# Sequence Edits at the Interface of a Minibinder for a HIT-like Protein

One aspartate stands out at this site. It lies in a strand between an alanine and a valine, and it brings negative charge to a surface otherwise rich in hydrophobic side chains. The target is a bacterial HIT-like protein, and the binder is an 81-residue minibinder. All structures and binding outcomes below are computed; none has been measured.

Target sequence: MKDCLFCKIVEGSIPADVVAETERVLAFDDINPVAPTHVLIIPKEHVADSVAEITSAEGGLLVEIFGAAAAIARDRGLDRGWRVVTNVGPAAGQTIFHLHFHLMGGWAEPQP

Starting binder sequence: RRLRGNNEEIEYIVEHDLETDEYYIAGFEYDPEDDEYYPEFEPIPISKKTAEKWIRDYGYRLLEYEGGEPSYEEYNEFLRQ

This is the structural model for those sequences.
């Protein structure tokens, strides 16, 4: 059994505010947000620690993840702009080694 | 839009360290054989905004403290209330 925070959120032992859920994908609010909208979008299965490990086998899953991001962005009214970030490695700010994507938006001013 | 982690076997609480003004989510599993609560995971830092939302919207109880993390006995005293 993996000692992974996001796996524990998927199984329900750690609480999260769920924004969207499909058979393979879970999206929930970041518990330490850095943007007005800050949603984490993850595969429910621990398929990879980061995007560095992705192969063509995960192509359909990645389409589902980006589709979820776009749907959430529409539902949240992020028409002024939004971004999807995925970090690889500690130097890039990765602290949880379960493939995940940060959907961020809702700023009043353009971001660098 | 529902809180995930609504496990009836785990008692969730919000912690507030009054010295640092930091908030945490913690979870405990109750054992009826010895009438004690055991931590399910290491307390996880959460933002004040998240803590306030979870208390307000989901009814999590708030444990406030000063001078460091509560002891096992202090957690159990709180949880039995």
């Amino acid at each position: 059994m993996k000692d992974c925070l996001f796996c524990k959120i998927v199984e329900g032992s750690i609480p999260a505010d769920v924004v969207a859920e499909t058979e393979r994908v879970l999206a929930f609010d970041d518990i330490n947000p850095v943007a007005p909208t800050h949603v984490l979008i993850i595969p429910k299965e621990h398929v990879a620690d980061s995007v560095a490990e992705i192969t063509s086998a995960e192509g359909g899953l990645l389409v589902e993840i980006f589709g979820a991001a776009a749907a959430i962005a529409r539902d949240r009214g992020l028409d002024r702009g939004w971004r999807v970030v995925t970090n690889v490695g500690p130097a890039a700010g990765q602290t949880i080694f379960h493939l995940h994507f940060h959907l961020m938006g809702g700023w009043a001013e353009p971001q660098p | 839009r529902r809180l995930r982690g609504n496990n009836e076997e785990i008692e969730y609480i919000v912690e507030h360290d009054l010295e640092t003004d930091e908030y945490y989510i913690a979870g405990f599993e109750y054992d009826p054989e010895d009438d004690e609560y055991y931590p399910e995971f290491e307390p996880i830092p959460i933002s004040k905004k998240t803590a306030e939302k979870w208390i307000r919207d989901y009814g999590y109880r708030l444990l406030e403290y000063e001078g460091g993390e509560p002891s096992y006995e202090e957690y159990n005293e709180f949880l039995r209330q």

The aspartate is target Asp17. Around it lie the target's Pro15 and Ala16, a loop with Ile31 and Asn32, and a patch formed by Leu5 and Ile14. In the starting model, binder strand 1 runs beside target Ala16 and Val18, binder helix 1 covers Asp17 and Ile31, and a binder loop from Phe41 to Ser47 spans the hydrophobic patch and Ile31. Each round edits the parent, the best design so far.

## Round 1: Y58R

Y58R replaces a helix 1 tyrosine with arginine, and the modelled interaction gets much stronger. Tyr58 hydrogen-bonds to target Asp17 and packs against it. Arg58 forms a salt bridge with Asp17, and its side chain also hydrogen-bonds to the backbone of Ala16. Positive charge facing an aspartate probably accounts for part of the gain, even though binder Leu3 loses its packing on Pro15 and Ala16. Arg58 enters the parent.

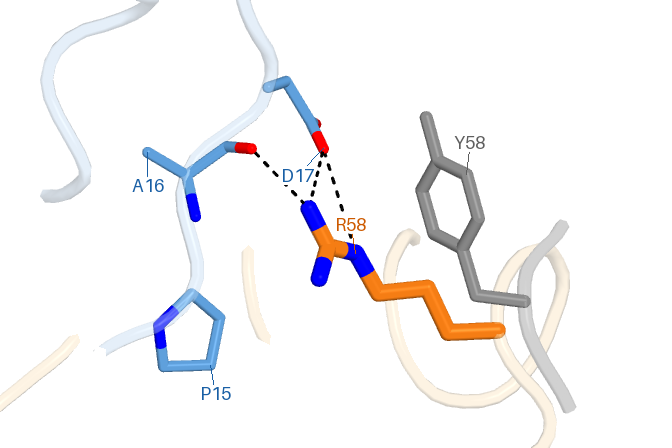
Close-up of Y58R, with the old side chain gray, the new one orange, and target Pro15, Ala16 and Asp17 blue. Each close-up shows one of several predicted models, with close polar atoms joined by dashes; the text counts only contacts that most of the models share.

## Round 2: W54Y

W54Y exchanges one aromatic residue for a smaller one in helix 1, and is predicted to be very harmful. Trp54 packs on target Pro15, Asp17 and Ile31 and hydrogen-bonds to Asp17. Tyr54 still packs on Pro15 and Ile31 but has no contact with Asp17. Nearby, Ser47 also loses its hydrogen bonds to Ile31. The smaller ring likely fills this junction less well. The parent keeps Trp54.

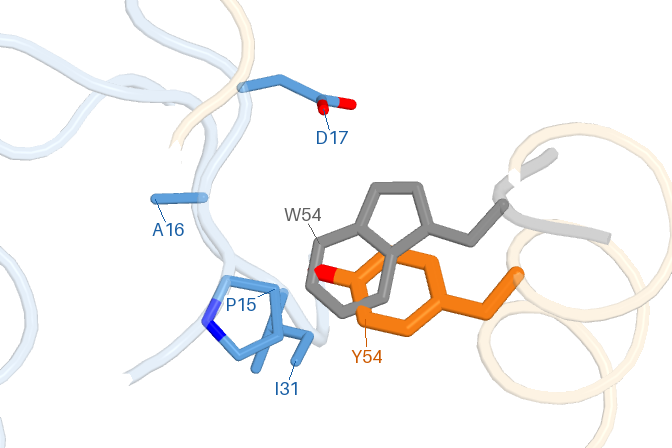
Close-up of W54Y beside target Pro15, Ala16, Asp17 and Ile31.

## Round 3: I46Y + T50W

This round puts two large aromatics near target Ile31: I46Y in the loop and T50W in helix 1. The modelled interaction gets much weaker. In the parent, Ile46 packs on Ile31, while Thr50 packs there too and its side chain hydrogen-bonds to the Ile31 backbone. The model gives no reliable placement for the new pair, so their contacts cannot be read. Crowding is a plausible cause, but the edits are not separated. Both are dropped.

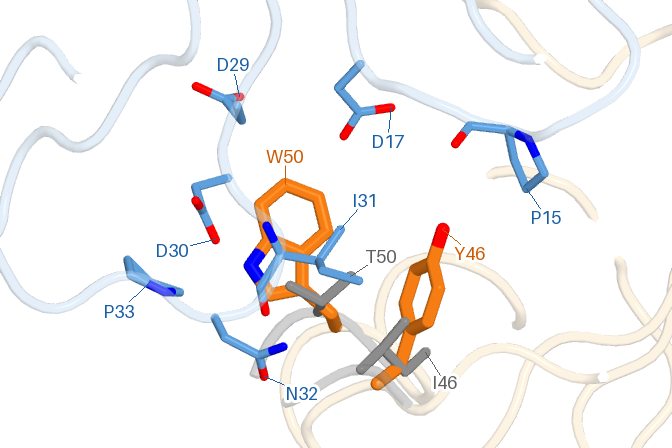
Close-up of I46Y + T50W near target Pro15, Asp17 and the loop from Asp29 to Pro33.

## Round 4: I46L

I46L alone is predicted to be harmless, leaving binding essentially unchanged. Leu46 packs on target Ile31 just as Ile46 does. Elsewhere, Trp54 gains packing on Ala16 while Lys53 loses a salt bridge with Asp29. The two side chains are similar in size and equally nonpolar, which fits the flat result. With no gain to carry forward, the parent retains Ile46.

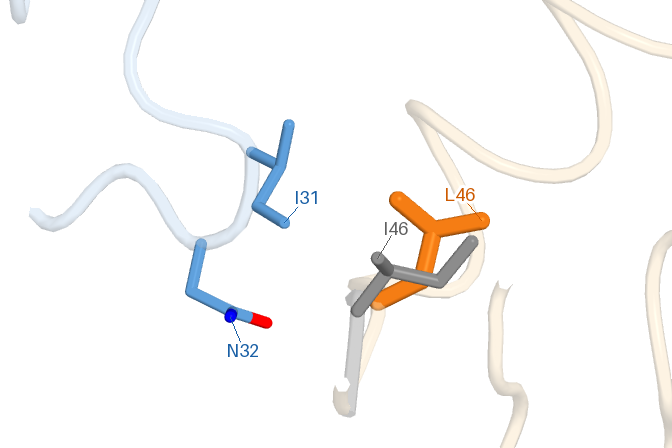
Close-up of I46L beside target Ile31 and Asn32.

## Round 5: F41L + I44P

F41L and I44P both alter the binder loop over the target's hydrophobic patch, and together they make the modelled interaction much weaker. Phe41 packs on target Ile14, and Ile44 on Leu5 and Ile14. Neither replacement has a dependable modelled position. Proline restricts the backbone and offers less side chain than isoleucine, which may contribute, but the pair cannot show which edit matters more. The parent is unchanged.

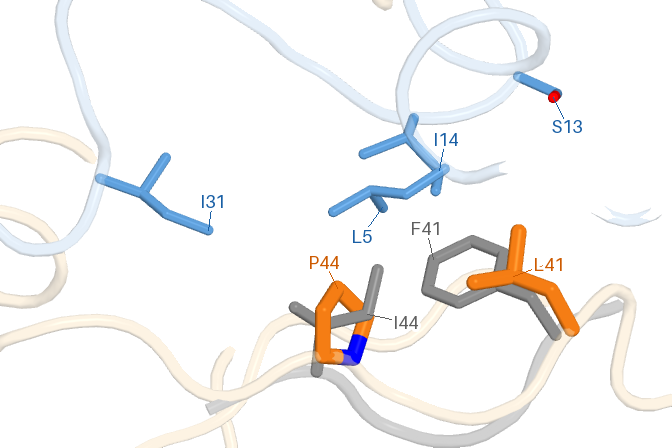
Close-up of F41L + I44P near target Leu5, Ser13, Ile14 and Ile31.

## Round 6: I44M

Here I44M tests the same loop position by itself, and it is predicted to be very harmful. Yet Met44 packs on target Leu5 and Ile14, exactly the residues Ile44 touches. The listed contacts therefore do not explain the loss. Position 44 appears sensitive to more than simply having a nonpolar side chain. Ile44 stays.

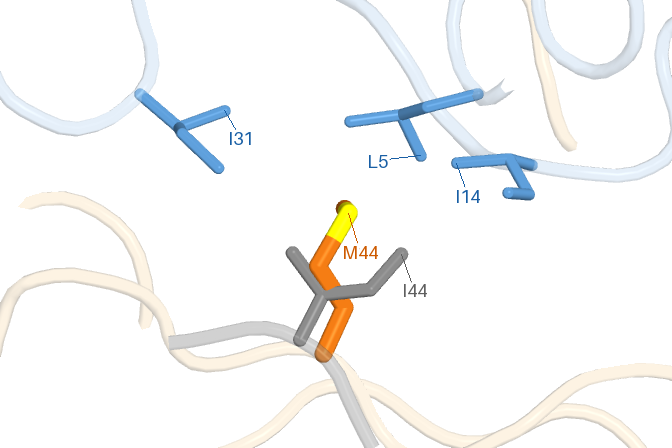
Close-up of I44M beside target Leu5, Ile14 and Ile31.

## Round 7: R2H + F41V

R2H changes strand 1 and F41V changes the loop; the modelled interaction gets weaker. Arg2 makes a salt bridge with target Glu21, which His2 lacks, although the backbone pairing with Val18 and the packing there remain. Val41 still packs on Ile14, with a smaller side chain than phenylalanine. Losing the charge pair is a reasonable partial explanation, but neither edit can be blamed alone. The parent keeps Arg2 and Phe41.

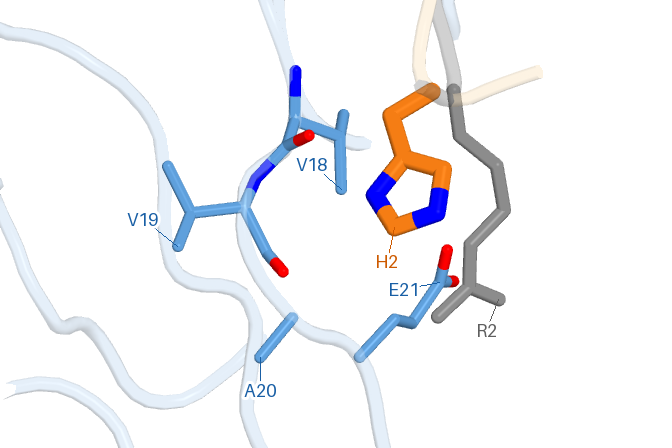
Close-up of R2H beside target Val18, Val19, Ala20 and Glu21.

## Round 8: R1D + P45G

At the end of strand 1, R1D reverses a charge, while P45G removes a loop proline. The pair is predicted to be very harmful. Arg1 has no steady target contact in the parent, and Asp1 only grazes Val18. Pro45 loses its backbone hydrogen bond to target Asn32 on becoming glycine. The whole binder also shifts, and Arg4 gives up contacts with Ile9 and Ala16. Glycine's added flexibility might play a part, but the effects are entangled. Neither edit is kept.

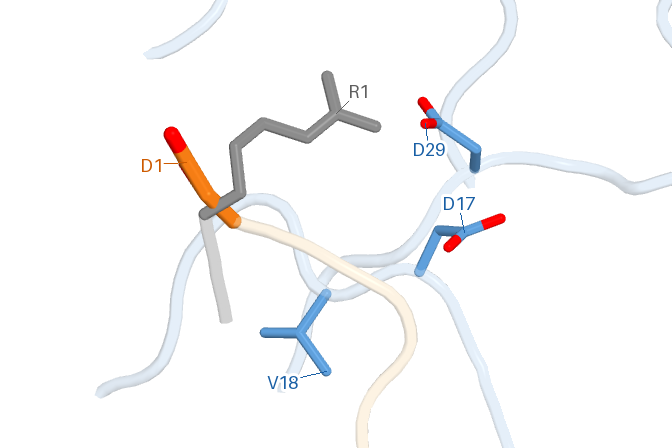
Close-up of R1D near target Asp17, Val18 and Asp29.

## Round 9: I25L + Y60I

I25L, in strand 3, and Y60I, in a loop, both concern target Pro15. The modelled interaction gets weaker. Leu25 packs on Pro15 as Ile25 does, whereas Ile60 loses the packing that Tyr60 makes there. Arg4 and Ile44 also lose packing, on Ala16 and Leu5 respectively. The missing aromatic contact at position 60 is a likely contributor, though the pair leaves this unproven. The parent stands.

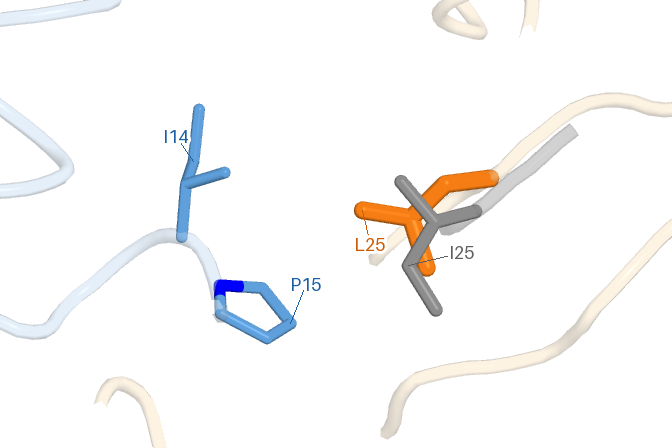
Close-up of I25L beside target Ile14 and Pro15.

## Round 10: R58D + Y60F

R58D reverses the charge in helix 1, and Y60F strips a hydroxyl from the neighboring loop. Together they are predicted to be harmful. Arg58's salt bridge with target Asp17 and hydrogen bond to the Ala16 backbone disappear, leaving Asp58 near a like charge. Phe60 still packs on Pro15. Repulsion between the aspartates probably hurts, but the edits were not tested apart. The parent keeps Arg58 and Tyr60.

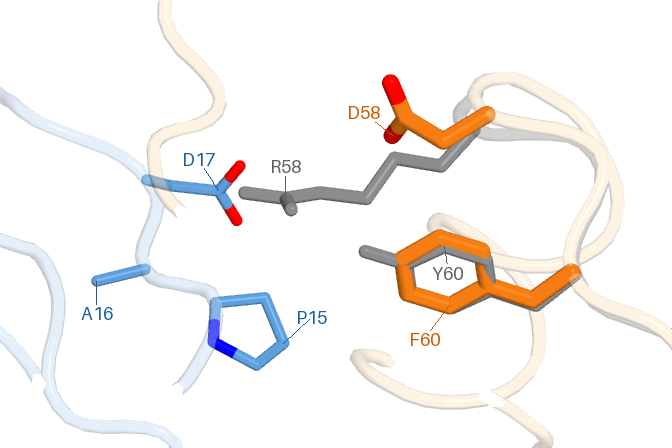
Close-up of R58D + Y60F beside target Pro15, Ala16 and Asp17.

## Round 11: I10L + F41V

With I10L in strand 2 and F41V in the loop, the modelled interaction becomes much weaker. Ile10 packs on target Ser13, but Leu10 makes only marginal contact. Val41 likewise has little hold on Ser13 and Ile14, where Phe41 packs firmly on Ile14. Arg4 and Pro45 lose hydrogen bonds as well. Valine's smaller surface may weaken the loop contact, but the loss belongs to the pair. Both edits are rejected.

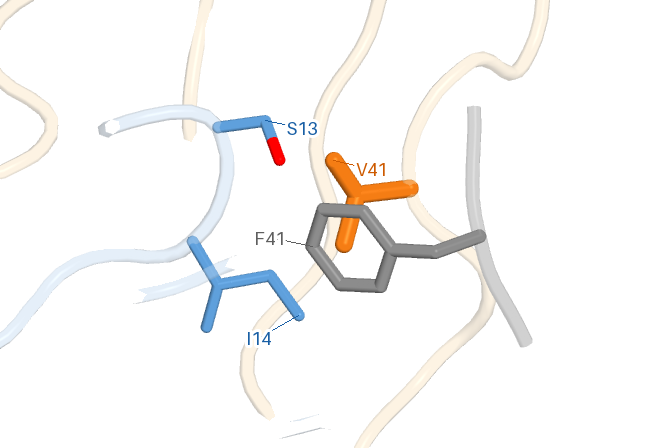
Close-up of F41V beside target Ser13 and Ile14.

## Round 12: I25F + I46M

I25F introduces an aromatic in strand 3, and I46M a longer, flexible side chain in the loop. This combination is predicted to be helpful, a plain gain. Phe25 still packs on target Pro15 and Met46 on Ile31. Ile44 newly packs on Ile31 and Trp54 on Ala16, while Arg4 loses packing on Ile9 and Ala16. More nonpolar surface may help, but credit cannot be divided. Phe25 and Met46 join the parent.

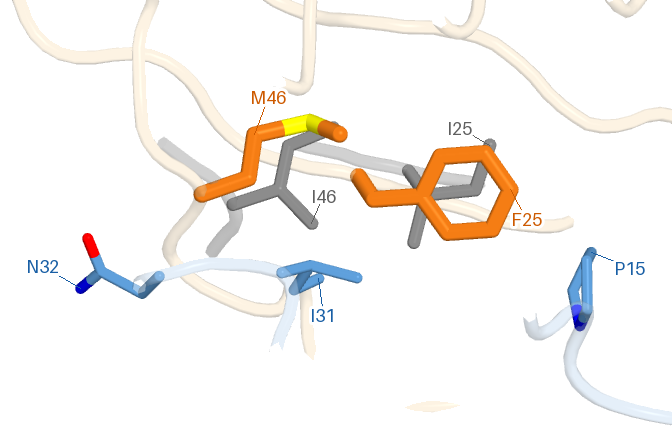
Close-up of I25F + I46M beside target Pro15, Ile31 and Asn32.

## Round 13: Y12F + M46I

Y12F removes a hydroxyl from strand 2, while M46I restores the earlier loop residue. The modelled interaction gets much weaker. Tyr12's side chain hydrogen-bonds to the backbone of target Ser13 and packs on Ser13 and Pro15; Phe12 packs only on Pro15. Ile46 still packs on Ile31, although Thr50 no longer does. The lost polar contact at position 12 probably matters, with some doubt because two edits changed. Tyr12 and Met46 remain.

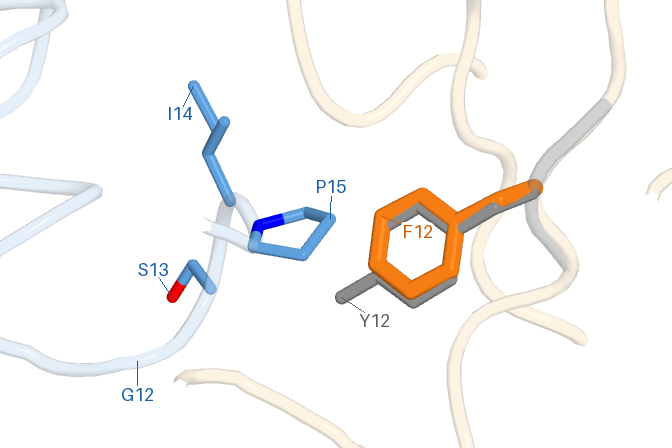
Close-up of Y12F beside target Gly12, Ser13, Ile14 and Pro15.

## Round 14: I44V + S47I

I44V trims a loop side chain, and S47I makes another bulkier and nonpolar. The pair is predicted to be very harmful. Ile44 packs on target Leu5, Ile14 and Ile31; Val44 reaches only Leu5. Ile47 preserves the backbone pairing with Ile31 and adds packing on Asn32 and Pro33. Meanwhile, Arg58 loses its hydrogen bond to the Ala16 backbone. Added contacts at 47 evidently do not offset the total loss. The parent is retained.

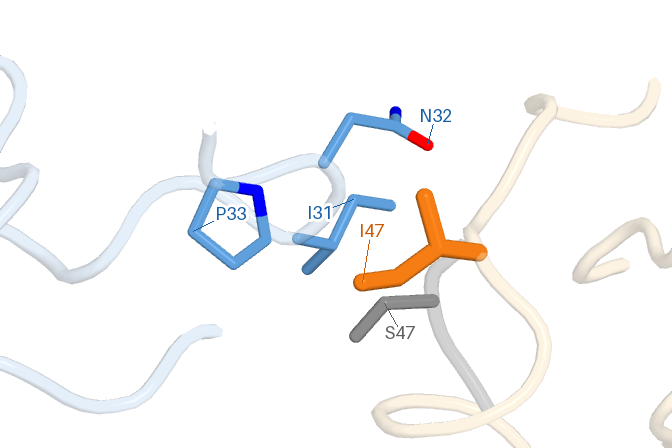
Close-up of S47I beside target Ile31, Asn32 and Pro33.

## Round 15: Y12L + I44N

Y12L removes an aromatic from strand 2, and I44N places a polar residue in the loop. The modelled interaction is much weaker. Tyr12 contacts target Ser13 and Pro15, and Ile44 packs on Leu5, Ile14 and Ile31, but neither replacement settles into a trustworthy position. Leucine cannot replace tyrosine's hydroxyl, and asparagine suits a nonpolar patch poorly; either could contribute. Neither edit advances.

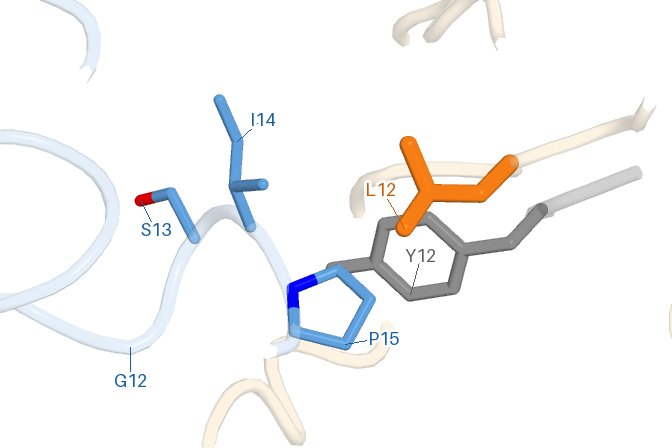
Close-up of Y12L beside target Gly12, Ser13, Ile14 and Pro15.

## Round 16: E40F + I44L

E40F swaps charge for an aromatic ring, and I44L reshapes the nearby nonpolar contact. Together they are predicted to be helpful, again a plain gain. Glu40 has a salt bridge and a backbone hydrogen bond to target Lys8; Phe40 instead packs on Lys8 and Ser13. Leu44 packs on Leu5 and Ile31, losing Ile14. Greater nonpolar contact from Phe40 may compensate for the lost charge pair, but the edits are not isolated. Both are carried forward.

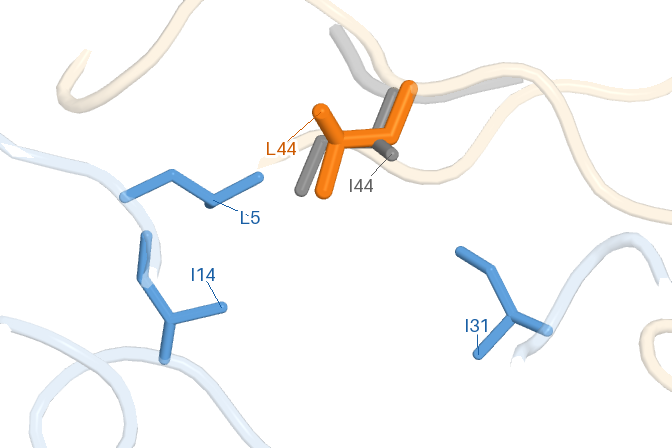
Close-up of I44L beside target Leu5, Ile14 and Ile31.

## Round 17: F25L

F25L returns strand 3 to an aliphatic side chain, and is predicted to be harmless, with binding about level. Both Phe25 and Leu25 pack on target Pro15. Evidently this contact does not require an aromatic ring in the current parent. The edit brings no gain, so Phe25 stays.

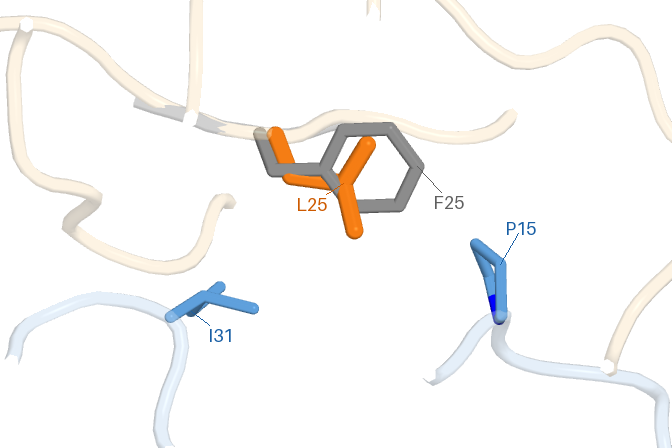
Close-up of F25L beside target Pro15 and Ile31.

## Final design and what this target wants

The best design is the parent from round 16, carrying Y58R, I25F, I46M, E40F and I44L. Its predicted binding is much stronger than the starting design's.

Final binder sequence: RRLRGNNEEIEYIVEHDLETDEYYFAGFEYDPEDDEYYPFFEPLPMSKKTAEKWIRDRGYRLLEYEGGEPSYEEYNEFLRQ

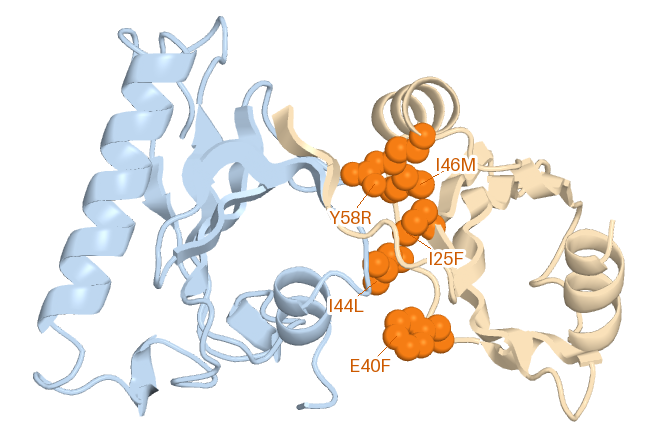
The whole final complex, with the target pale blue, the binder pale orange, and side chains that differ from the start shown as orange spheres.

For target Asp17, the predictions favor arginine at binder position 58 and tryptophan at 54. Lys53 adds another salt bridge in the final model. Negative charge at 58 is best avoided, although its test was paired. In strand 1, Arg4 bonds with Glu21 and the backbone of Ile9 and Val10, but it was never edited. Arg2 also pairs with Glu21, and its replacement was harmful only as part of a pair.

Near Ser13 and Pro15, the predictions favor tyrosine at 12, combining a polar group with an aromatic ring; both replacements fared badly, each with a second edit. Position 25 needs nonpolar packing, with leucine and phenylalanine about equal in the final setting.

Over Leu5, Ile14 and Ile31, the predictions favor phenylalanine at 41 and a carefully chosen aliphatic residue at 44. Leucine works at 44 alongside Phe40, whereas methionine alone was very harmful in an earlier parent. Valine, proline and asparagine appeared only in losing pairs. Position 46 accepts isoleucine or leucine equally in one setting, and methionine belongs to a winning pair. Large aromatics at 46 and 50 together are best avoided, as is assuming that more contacts, or the same contacts, guarantee stronger predicted binding.